Editing a nanobody against a SpoIIAA-like protein from Ekhidna

The target, a SpoIIAA-like protein from Ekhidna or possibly one domain of it: MPIDQTTYKGKKIITVSYEDFQSKELMIESAKRLADYILSQPEDHIRVFMDLNEALGSREFMAASKAARLRVYAEKTTTSAAIGVTGMKKVLLKGYNAISKSKGVVPFDTKEQALEYLISDGEE

The starting nanobody: QVQLVESGGGLVQPGGSLRLSCVASGFIFDVQASNWFRQAPGKEREFVAGVLYEVGATYYADSVKGRFTVSRDDAKNTVYLQMNSLKPEDTGVYYCKRLVRGSREALWGQGTQVTVSS

Predicted complex (target, then binder):
């Protein structure tokens, strides 16, 4: 699970992809790893880009992701965007996003669209 | 701009108790979470306790579990930290932090000193 940092138009963005995470067990662990990484950052607001093309969706991964989200929301605000949300992943993401008043993870067709969303002004 | 003001700090002997308050100076719509952090001299600021409003869950650092309790009074825009069984290692400046849903910046208070002298 590569978790990296990049800068897009002067804003720090945490990037996540799921190459080599081709099992249910690895995907469940990835939710914990991402939350730990986000919580280790010094900023109060974290921007996250997710490439879900290689991600393996499951009910267990969604449960782990929901729990990890609560851990993060106790300490950080986030803006999250994803690509590679097709088929069953759309259904899983819709369920994930419905558990909170926060926007959750917003899907986009392209990485550029996702990055533009992540750096947009006007969130209060 | 809403400001957060901590109070209730002071000098206390080991084993003693203090109650900290964090009052917001105005209405904060759509609060996500309230937190207490502390910073000892020469150390980085560390998480102590918090509450996530949407689900009502409370969270504590391992070093304070069973001794500290976070609570809130929404009518007064106030969050409390009850600190019992205080130890010298609890000494530091205690800050409250408030997260507003959708905001890109947290609100921070100025801090209140807690000193536990052995």
């Amino acid at each position: 699970m590569p978790i990296d940092q990049t800068t897009y138009k002067g804003k720090k963005i945490i990037t996540v992809s799921y190459e080599d995470f081709q099992s249910k067990e690895l995907m469940i662990e990835s939710a914990k790893r991402l939350a730990d990484y986000i919580l280790s950052q010094p900023e109060d607001h974290i921007r996250v880009f997710m490439d879900l093309n290689e991600a393996l969706g499951s009910r267990e991964f969604m449960a782990a992701s929901k729990a990890a989200r609560l851990r993060v929301y106790a300490e950080k605000t986030t803006t999250s965007a994803a690509i590679g949300v097709t088929g069953m992943k759309k259904v899983l993401l819709k369920g994930y996003n419905a558990i909170s008043k926060s926007k959750g993870v917003v899907p986009f067709d392209t990485k550029e669209q996702a990055l533009e969303y992540l750096i947009s002004d006007g969130e209060e | 701009q809403v400001q957060l003001v901590e109070s209730g700090g002071g000098l206390v002997q080991p084993g003693g108790s203090l109650r900290l308050s964090c009052v917001a100076s105005g209405f904060i719509f759509d609060v996500q979470a309230s937190n207490w952090f502390r910073q000892a001299p020469g150390k980085e600021r560390e998480f102590v306790a918090g509450v996530l409003y949407e689900v009502g869950a409370t969270y504590y650092a391992d070093s304070v579990k069973g001794r500290f309790t976070v609570s809130r009074d929404d009518a007064k825009n106030t969050v409390y930290l009850q600190m019992n069984s205080l130890k010298p290692e609890d000494t530091g400046v205690y800050y409250c932090k408030r997260l507003v849903r959708g905001s890109r910046e947290a609100l921070w208070g100025q801090g209140t000193q807690v000193t536990v002298s052995s």

The modelled site comprised a helical stretch of the target from Leu70 to Glu75, the adjoining Lys76 and Thr77, and patches around Asp44, His45 and Ser100 to Ser102. The nanobody's CDR1 and CDR2 met the helix, while CDR3 spanned both patches. Numbering is sequential along each chain and follows no antibody scheme. All structures and outcomes here were computed, and none was measured in an assay. Each candidate was made from, and compared with, the best design up to that point, called the template.

1. The first candidate combined p.Val31Thr in CDR1 with p.Gly102Asn in CDR3, where neither original residue had a steady target contact. Once these edits were made, the predicted interaction was strengthened, and this became the template. Thr31 still made no steady contact, but Asn102 grazed target Ser102 and Lys103. A polar side chain beside that polar loop seemed the likelier contributor, although the pairing left credit unassigned.

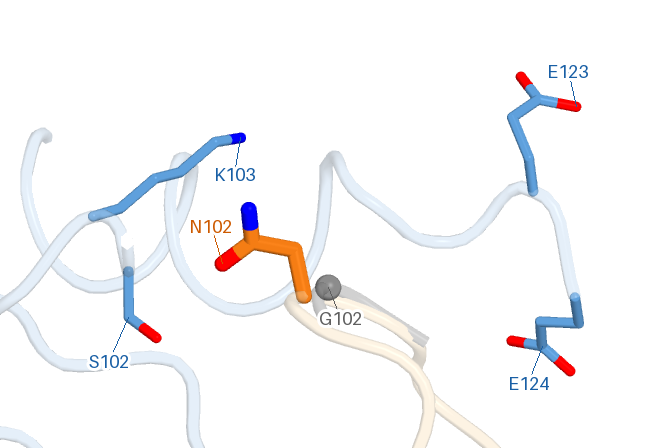
The p.Gly102Asn edit, with the old residue gray, the new one orange, and target Ser102, Lys103, Glu123 and Glu124 blue. In every panel, a dashed line is a polar contact in that particular model; the text follows the consensus of the predictions, so the two can differ.

2. Next came p.Glu54Thr in CDR2 and p.Arg104Tyr in CDR3. Glu54 had hydrogen-bonded to target Ser100 and the Lys101 backbone, while Arg104 had rested on target His45 and formed a salt bridge with Asp121. Against the target, this variant was predicted to perform far worse than the template. It could not be placed reliably, so its contacts were unknown. Threonine may have been too short to reach the loop, and tyrosine may have fitted poorly beside His45.

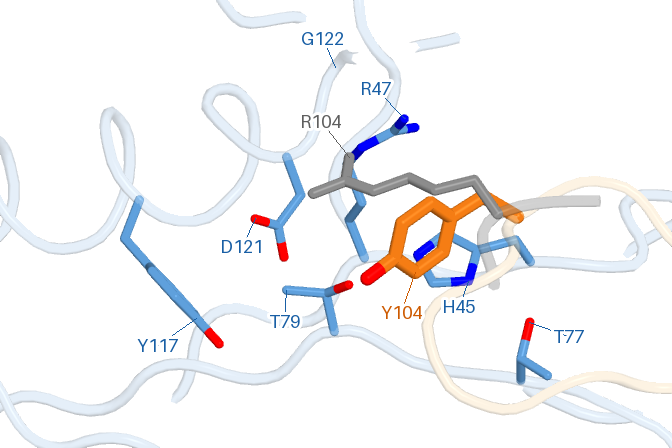
The p.Arg104Tyr edit laid onto the template's pose, with target residues including His45, Arg47 and Asp121.

3. The edits p.Tyr59Val and p.Leu99Thr replaced a CDR2 ring lying against target Ala74 and a CDR3 leucine nestled against target Glu75, Lys76 and Thr77. The variant lost a great deal of predicted affinity. No dependable binding geometry emerged. Leucine can cover the aliphatic parts of such polar residues, and a shorter, more polar threonine plausibly could not.

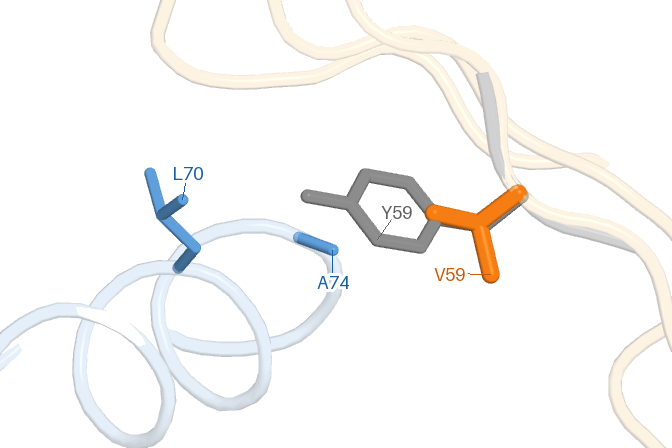
The p.Tyr59Val edit laid onto the template's pose, beside target Leu70 and Ala74.

4. The same positions, facing target Ala74 and Glu75 to Thr77, received p.Tyr59Trp and p.Leu99Tyr. Predicted affinity was severely compromised. Again the model gave no trustworthy complex. Taken with the previous candidate, this suggested that position 99 needed something close to leucine's size and shape, although Tyr59 had changed both times.

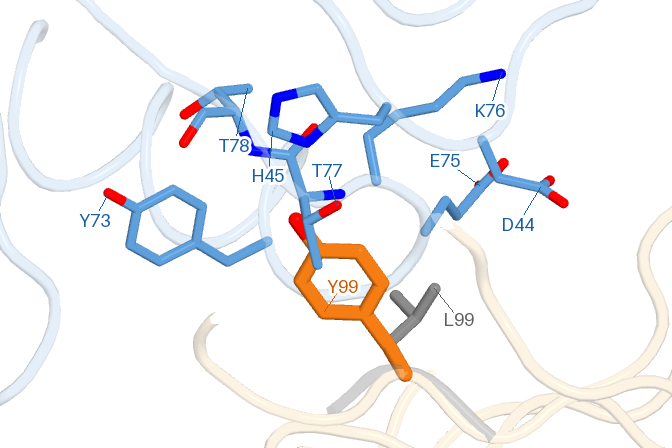
The p.Leu99Tyr edit superposed on the template's pose, with target residues including Glu75, Lys76 and Thr77.

5. Here p.Tyr59Phe removed the hydroxyl from the ring over target Ala74, and p.Ala106Gly removed a CDR3 methyl group that had touched target Asp44. As far as modelled binding went, the pair was highly detrimental. The binder's placement was uncertain. Since phenylalanine retained the ring, suspicion fell more on glycine, which offered less surface and may have loosened CDR3.

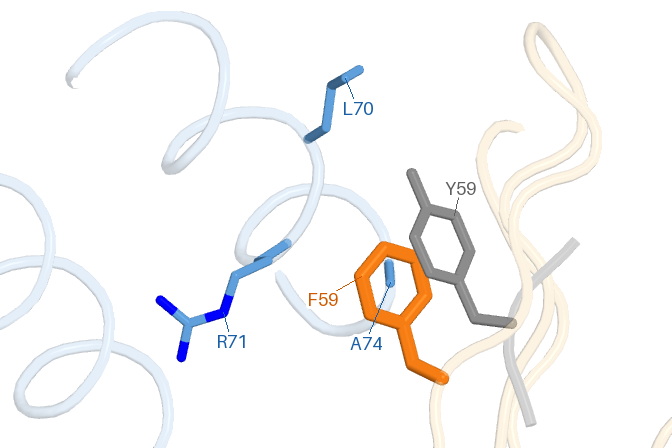
The p.Tyr59Phe edit with target Leu70, Arg71 and Ala74.

6. This candidate paired p.Leu99Thr with p.Ser103Gly in CDR3. Leu99 had covered target Glu75 to Thr77, and the Ser103 backbone had hydrogen-bonded to target His45 and Thr77. The binder was expected to bind far less avidly than the template. It settled into no convincing orientation. Lost leucine packing was again a plausible cause, perhaps compounded by a more flexible backbone at 103.

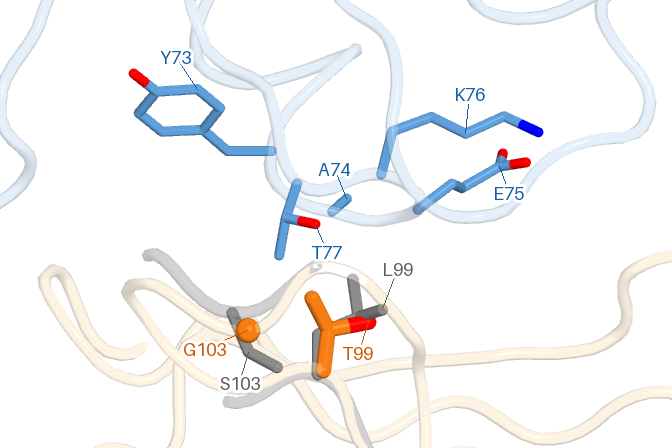
The p.Leu99Thr and p.Ser103Gly edits laid onto the template's pose, along target Tyr73 to Thr77.

7. With p.Glu54Ala and p.Ala106Ser, the changes fell on the glutamate bonded to target Ser100 and Lys101 and on the alanine against target Asp44. Once they were made, the predicted interaction was badly undermined. No contacts could be read with confidence. Alanine has no side-chain hydrogen-bond acceptor, which may have released the target loop, though a cost from Ser106 could not be excluded.

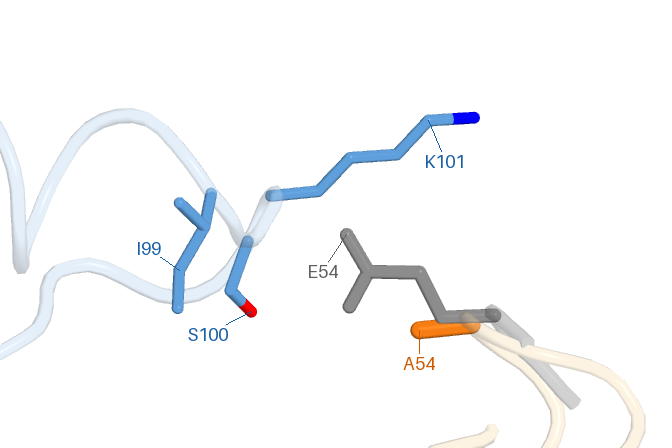
The p.Glu54Ala edit laid onto the template's pose, near target Ile99, Ser100 and Lys101.

8. The edit p.Glu54Ala was then joined to p.Ser103Gly, altering residues that had bonded to the target's Ser100 loop and to its His45 and Thr77, respectively. This variant performed far worse than the template in the prediction. Its position on the target was unresolved. Every replacement of Glu54 had fared badly, consistent with a need for its long carboxylate arm, but none had been tested alone.

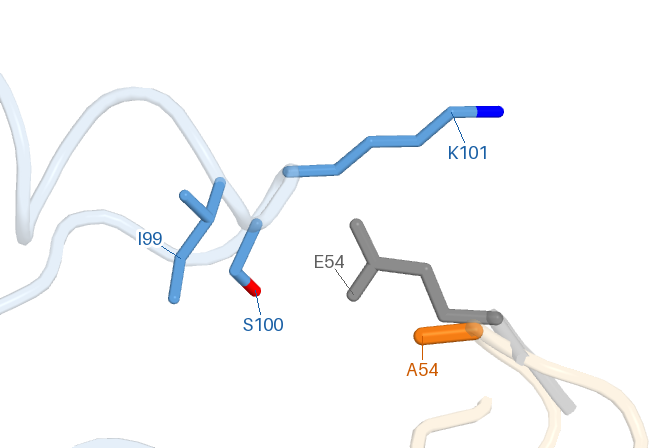
Target Ile99, Ser100 and Lys101 around p.Glu54Ala, with this variant superposed on the template's pose.

9. The adjacent CDR3 edits p.Glu105Thr and p.Ala106His replaced a glutamate without a steady target partner and the alanine touching target Asp44. The variant gained predicted affinity and became the template. His106 lay against target Asp44 and Thr77, hydrogen-bonding to the former's backbone and to the latter, while Thr105 brushed Thr77. Elsewhere, binder Val55 reached target Leu70 and Asn102 bonded to the target Lys101 backbone, although binder Lys97, Ser103 and Arg104 lost backbone-mediated bonds and Arg101 drew near the like charge of Lys101. The imidazole probably bridged a gap that alanine could not, and removing a negative charge near acidic target residues may also have helped.

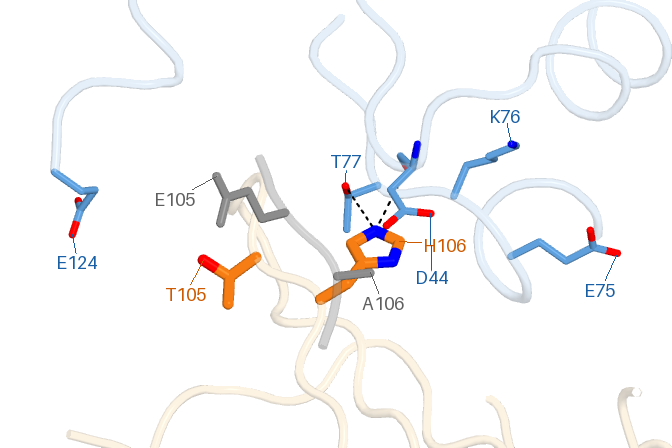
The p.Ala106His and p.Glu105Thr edits with target Asp44, Glu75, Lys76, Thr77 and Glu124.

10. Then came p.Ser103His and p.Thr105Asn. Ser103 had bonded to target Thr77 through its backbone, and Thr105 had lightly touched the same residue. Predicted affinity was compromised. His103 kept the backbone bond, but Asn105 had no steady contact, and binder Asn102 lost its hold on target Lys101 and Ser102. The cost therefore appeared partly indirect, through a shift in how CDR3 lay.

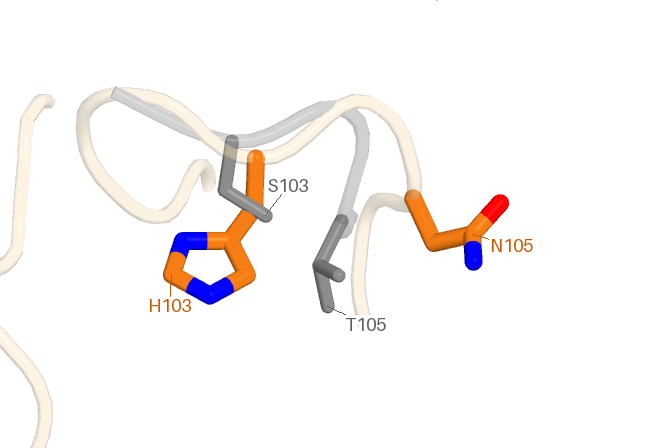
The p.Ser103His and p.Thr105Asn edits, with no target residue near enough to be drawn.

11. In CDR2, p.Leu52Ile and p.Tyr59Val changed the leucine seated on target Leu70 and Tyr73 and the tyrosine over target Ala74. For predicted binding, the combination was strongly detrimental. Ile52 kept Leu70 but exchanged Tyr73 for Ala74, which Val59 scarcely reached. Branching closer to the backbone may have spoiled the fit against Tyr73, even with hydrophobicity conserved.

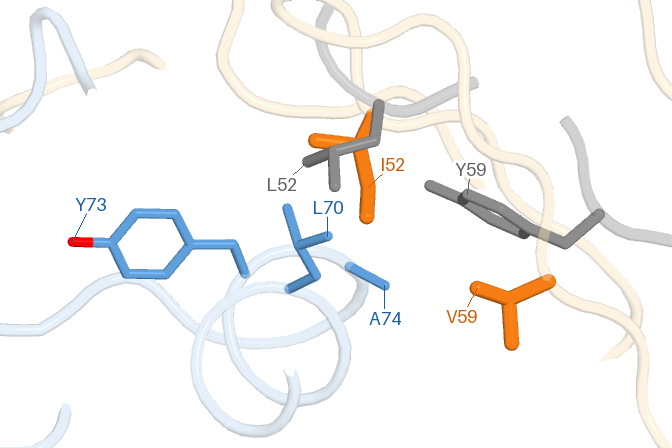
The p.Leu52Ile and p.Tyr59Val edits with target Leu70, Tyr73 and Ala74.

12. This candidate carried p.Leu52Asn and p.Asn102Thr. Leu52 had covered target Leu70 and Tyr73, while Asn102 had touched target Ser102 and bonded to the Lys101 and Lys103 backbones. The binder was expected to bind much less avidly than the template. No reliable complex was obtained. An amide presumably suited the hydrophobic patch poorly, and threonine may have lacked the reach for asparagine's bonds.

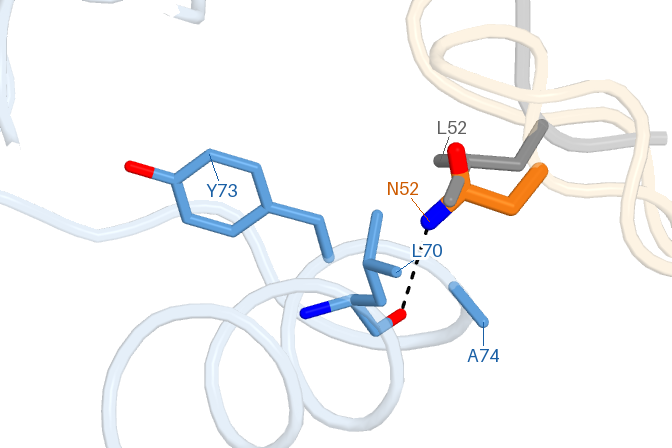
The p.Leu52Asn edit with target Leu70, Tyr73 and Ala74.

13. The CDR3 edits p.Arg101Gly and p.His106Ser replaced an arginine lying along target Lys101 and Ser102 and the histidine bridging target Asp44 and Thr77. With both made, the computed interaction was greatly weakened. The model could not locate the binder with any assurance. Lost packing at either position may have outweighed any relief from repulsion between binder Arg101 and target Lys101.

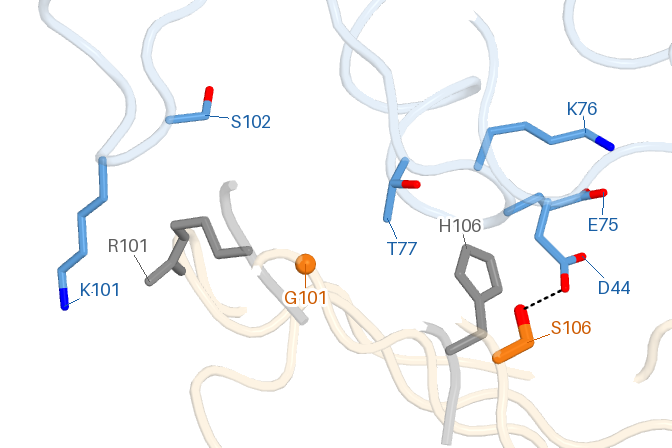
The p.His106Ser and p.Arg101Gly edits, with target residues including Asp44, Thr77, Lys101 and Ser102.

14. Here p.Leu52Val shortened the side chain against target Leu70 and Tyr73, and p.Ser103Gly altered a residue whose backbone bonded to target Thr77. The variant was predicted to perform far worse than the template. Val52 touched Tyr73 and Ala74 but missed Leu70, whereas Gly103 kept its bond and added one to target His45. Binder Glu54 lost its bond to target Ser100, and binder Lys97 its salt bridge with Asp44. A poorer seat on the helix, or a looser CDR3, may have disturbed the wider interface.

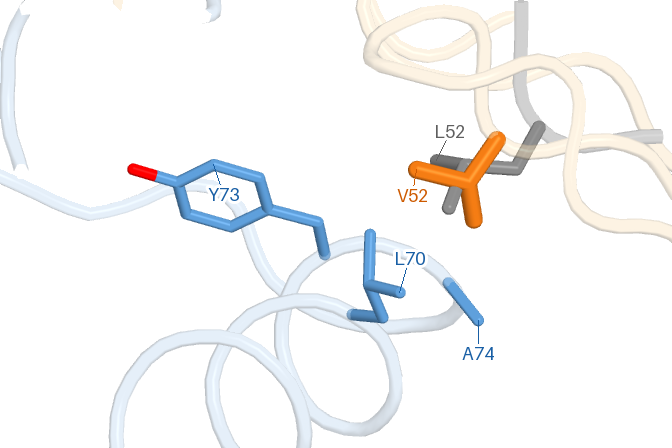
The p.Leu52Val edit with target Leu70, Tyr73 and Ala74.

15. The edits p.Leu52Phe and p.Arg101Phe put rings where leucine had met target Leu70 and Tyr73 and arginine had met target Lys101 and Ser102. The variant lost much of its predicted affinity. Both rings kept those partners, and Phe101 added Tyr73. Binder Asp30 gained target Lys101, but Val55 left target Leu70 and Arg104 left target Gly122. The contacts did not explain so large a loss, though crowding at the helix was possible.

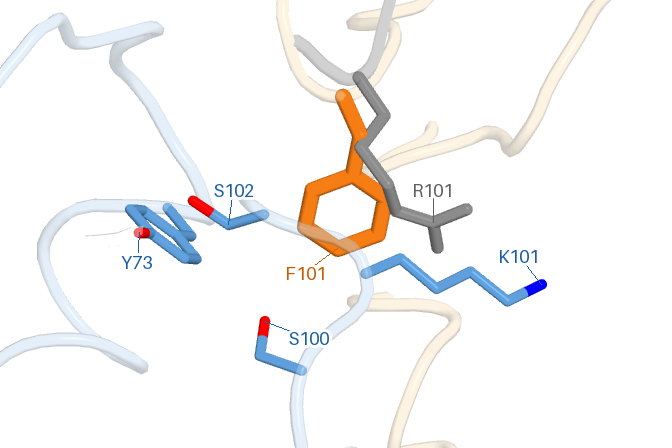
The p.Arg101Phe edit with target Tyr73, Ser100, Lys101 and Ser102.

16. Next, p.Tyr59Pro and p.Arg101Lys replaced the ring on target Ala74 and the arginine beside target Lys101 and Ser102. Predicted affinity was essentially unaltered, and the template was retained. Pro59 made no steady contact, the new lysine bonded to the target Ser100 backbone, and binder Glu54 gained contact with target Leu70. Unless these changes offset each other, the ring at 59 was dispensable, which pointed toward the partner edits in the earlier Tyr59 candidates.

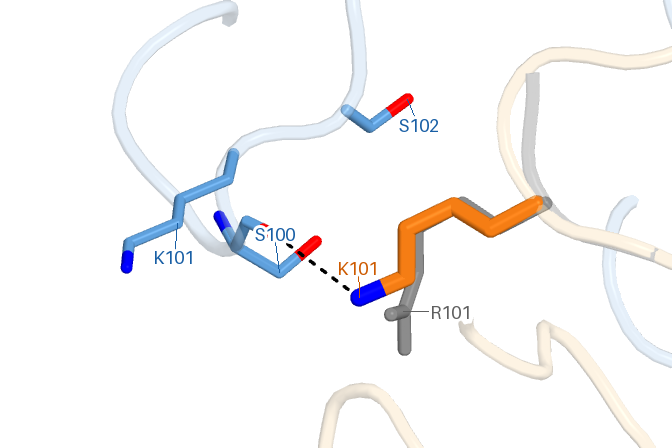
The binder's p.Arg101Lys edit with target Ser100, Lys101 and Ser102.

17. This candidate combined p.Tyr59His with p.Arg104Ser. Tyr59 had rested on target Ala74, and Arg104 had lain against target His45, Asp121 and Gly122, close to Arg47. As far as predicted binding went, the pair was beneficial, and both edits were kept. His59 only grazed Ala74, while Ser104 still met His45 and Asp121 without bringing a positive charge near Arg47. Relief of that repulsion was a reasonable explanation, although His59 may have contributed.

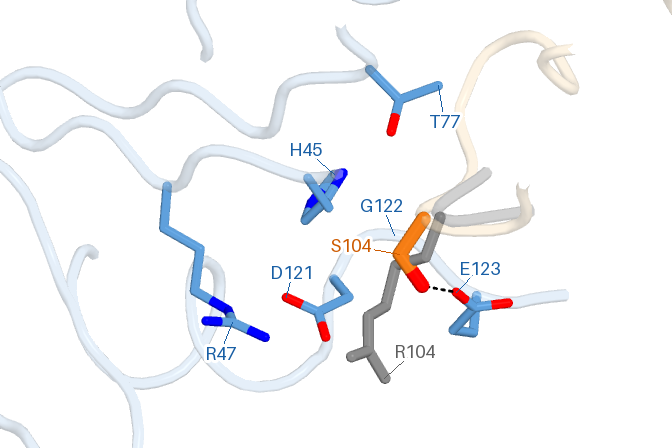
The p.Arg104Ser edit, with target residues including His45, Arg47, Asp121 and Gly122.

Candidate 17 was the best design overall, with a confidently modelled interface and far better predicted binding than the start. It carried p.Val31Thr, p.Tyr59His, p.Gly102Asn, p.Arg104Ser, p.Glu105Thr and p.Ala106His.

Its sequence: QVQLVESGGGLVQPGGSLRLSCVASGFIFDTQASNWFRQAPGKEREFVAGVLYEVGATHYADSVKGRFTVSRDDAKNTVYLQMNSLKPEDTGVYYCKRLVRNSSTHLWGQGTQVTVSS

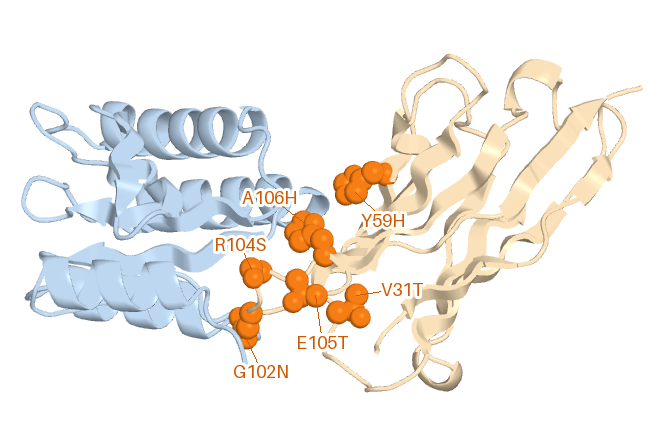
The whole final complex, with the target pale blue, the binder pale orange and the side chains that differ from the start as orange spheres.

Because edits always came in pairs, the preferences at single positions remained inferences. At the target helix, the predictions favored Leu52 spanning Leu70 and Tyr73, supported by Val55, and Leu99 along target Glu75 to Thr77. Shape seemed to matter as well as hydrophobicity, since even isoleucine at 52 accompanied a large loss. Binder Gln32, Ala33 and Asn35 also held this stretch, and Lys97 paired with target Asp44, but these were never varied.

Around that core, the predictions favored polar side chains of suitable reach: Glu54 for target Ser100, Asn102 for the backbone of the same loop, and His106 between target Asp44 and Thr77. They also favored a long, flexible arginine or lysine at 101, serine at 103, and a small neutral residue at 104, whereas position 59 appeared to need no tyrosine. The changes they suggested avoiding were reshaping either leucine, shortening Glu54, introducing glycine at 101, 103 or 106, and placing positive charge beside target Arg47.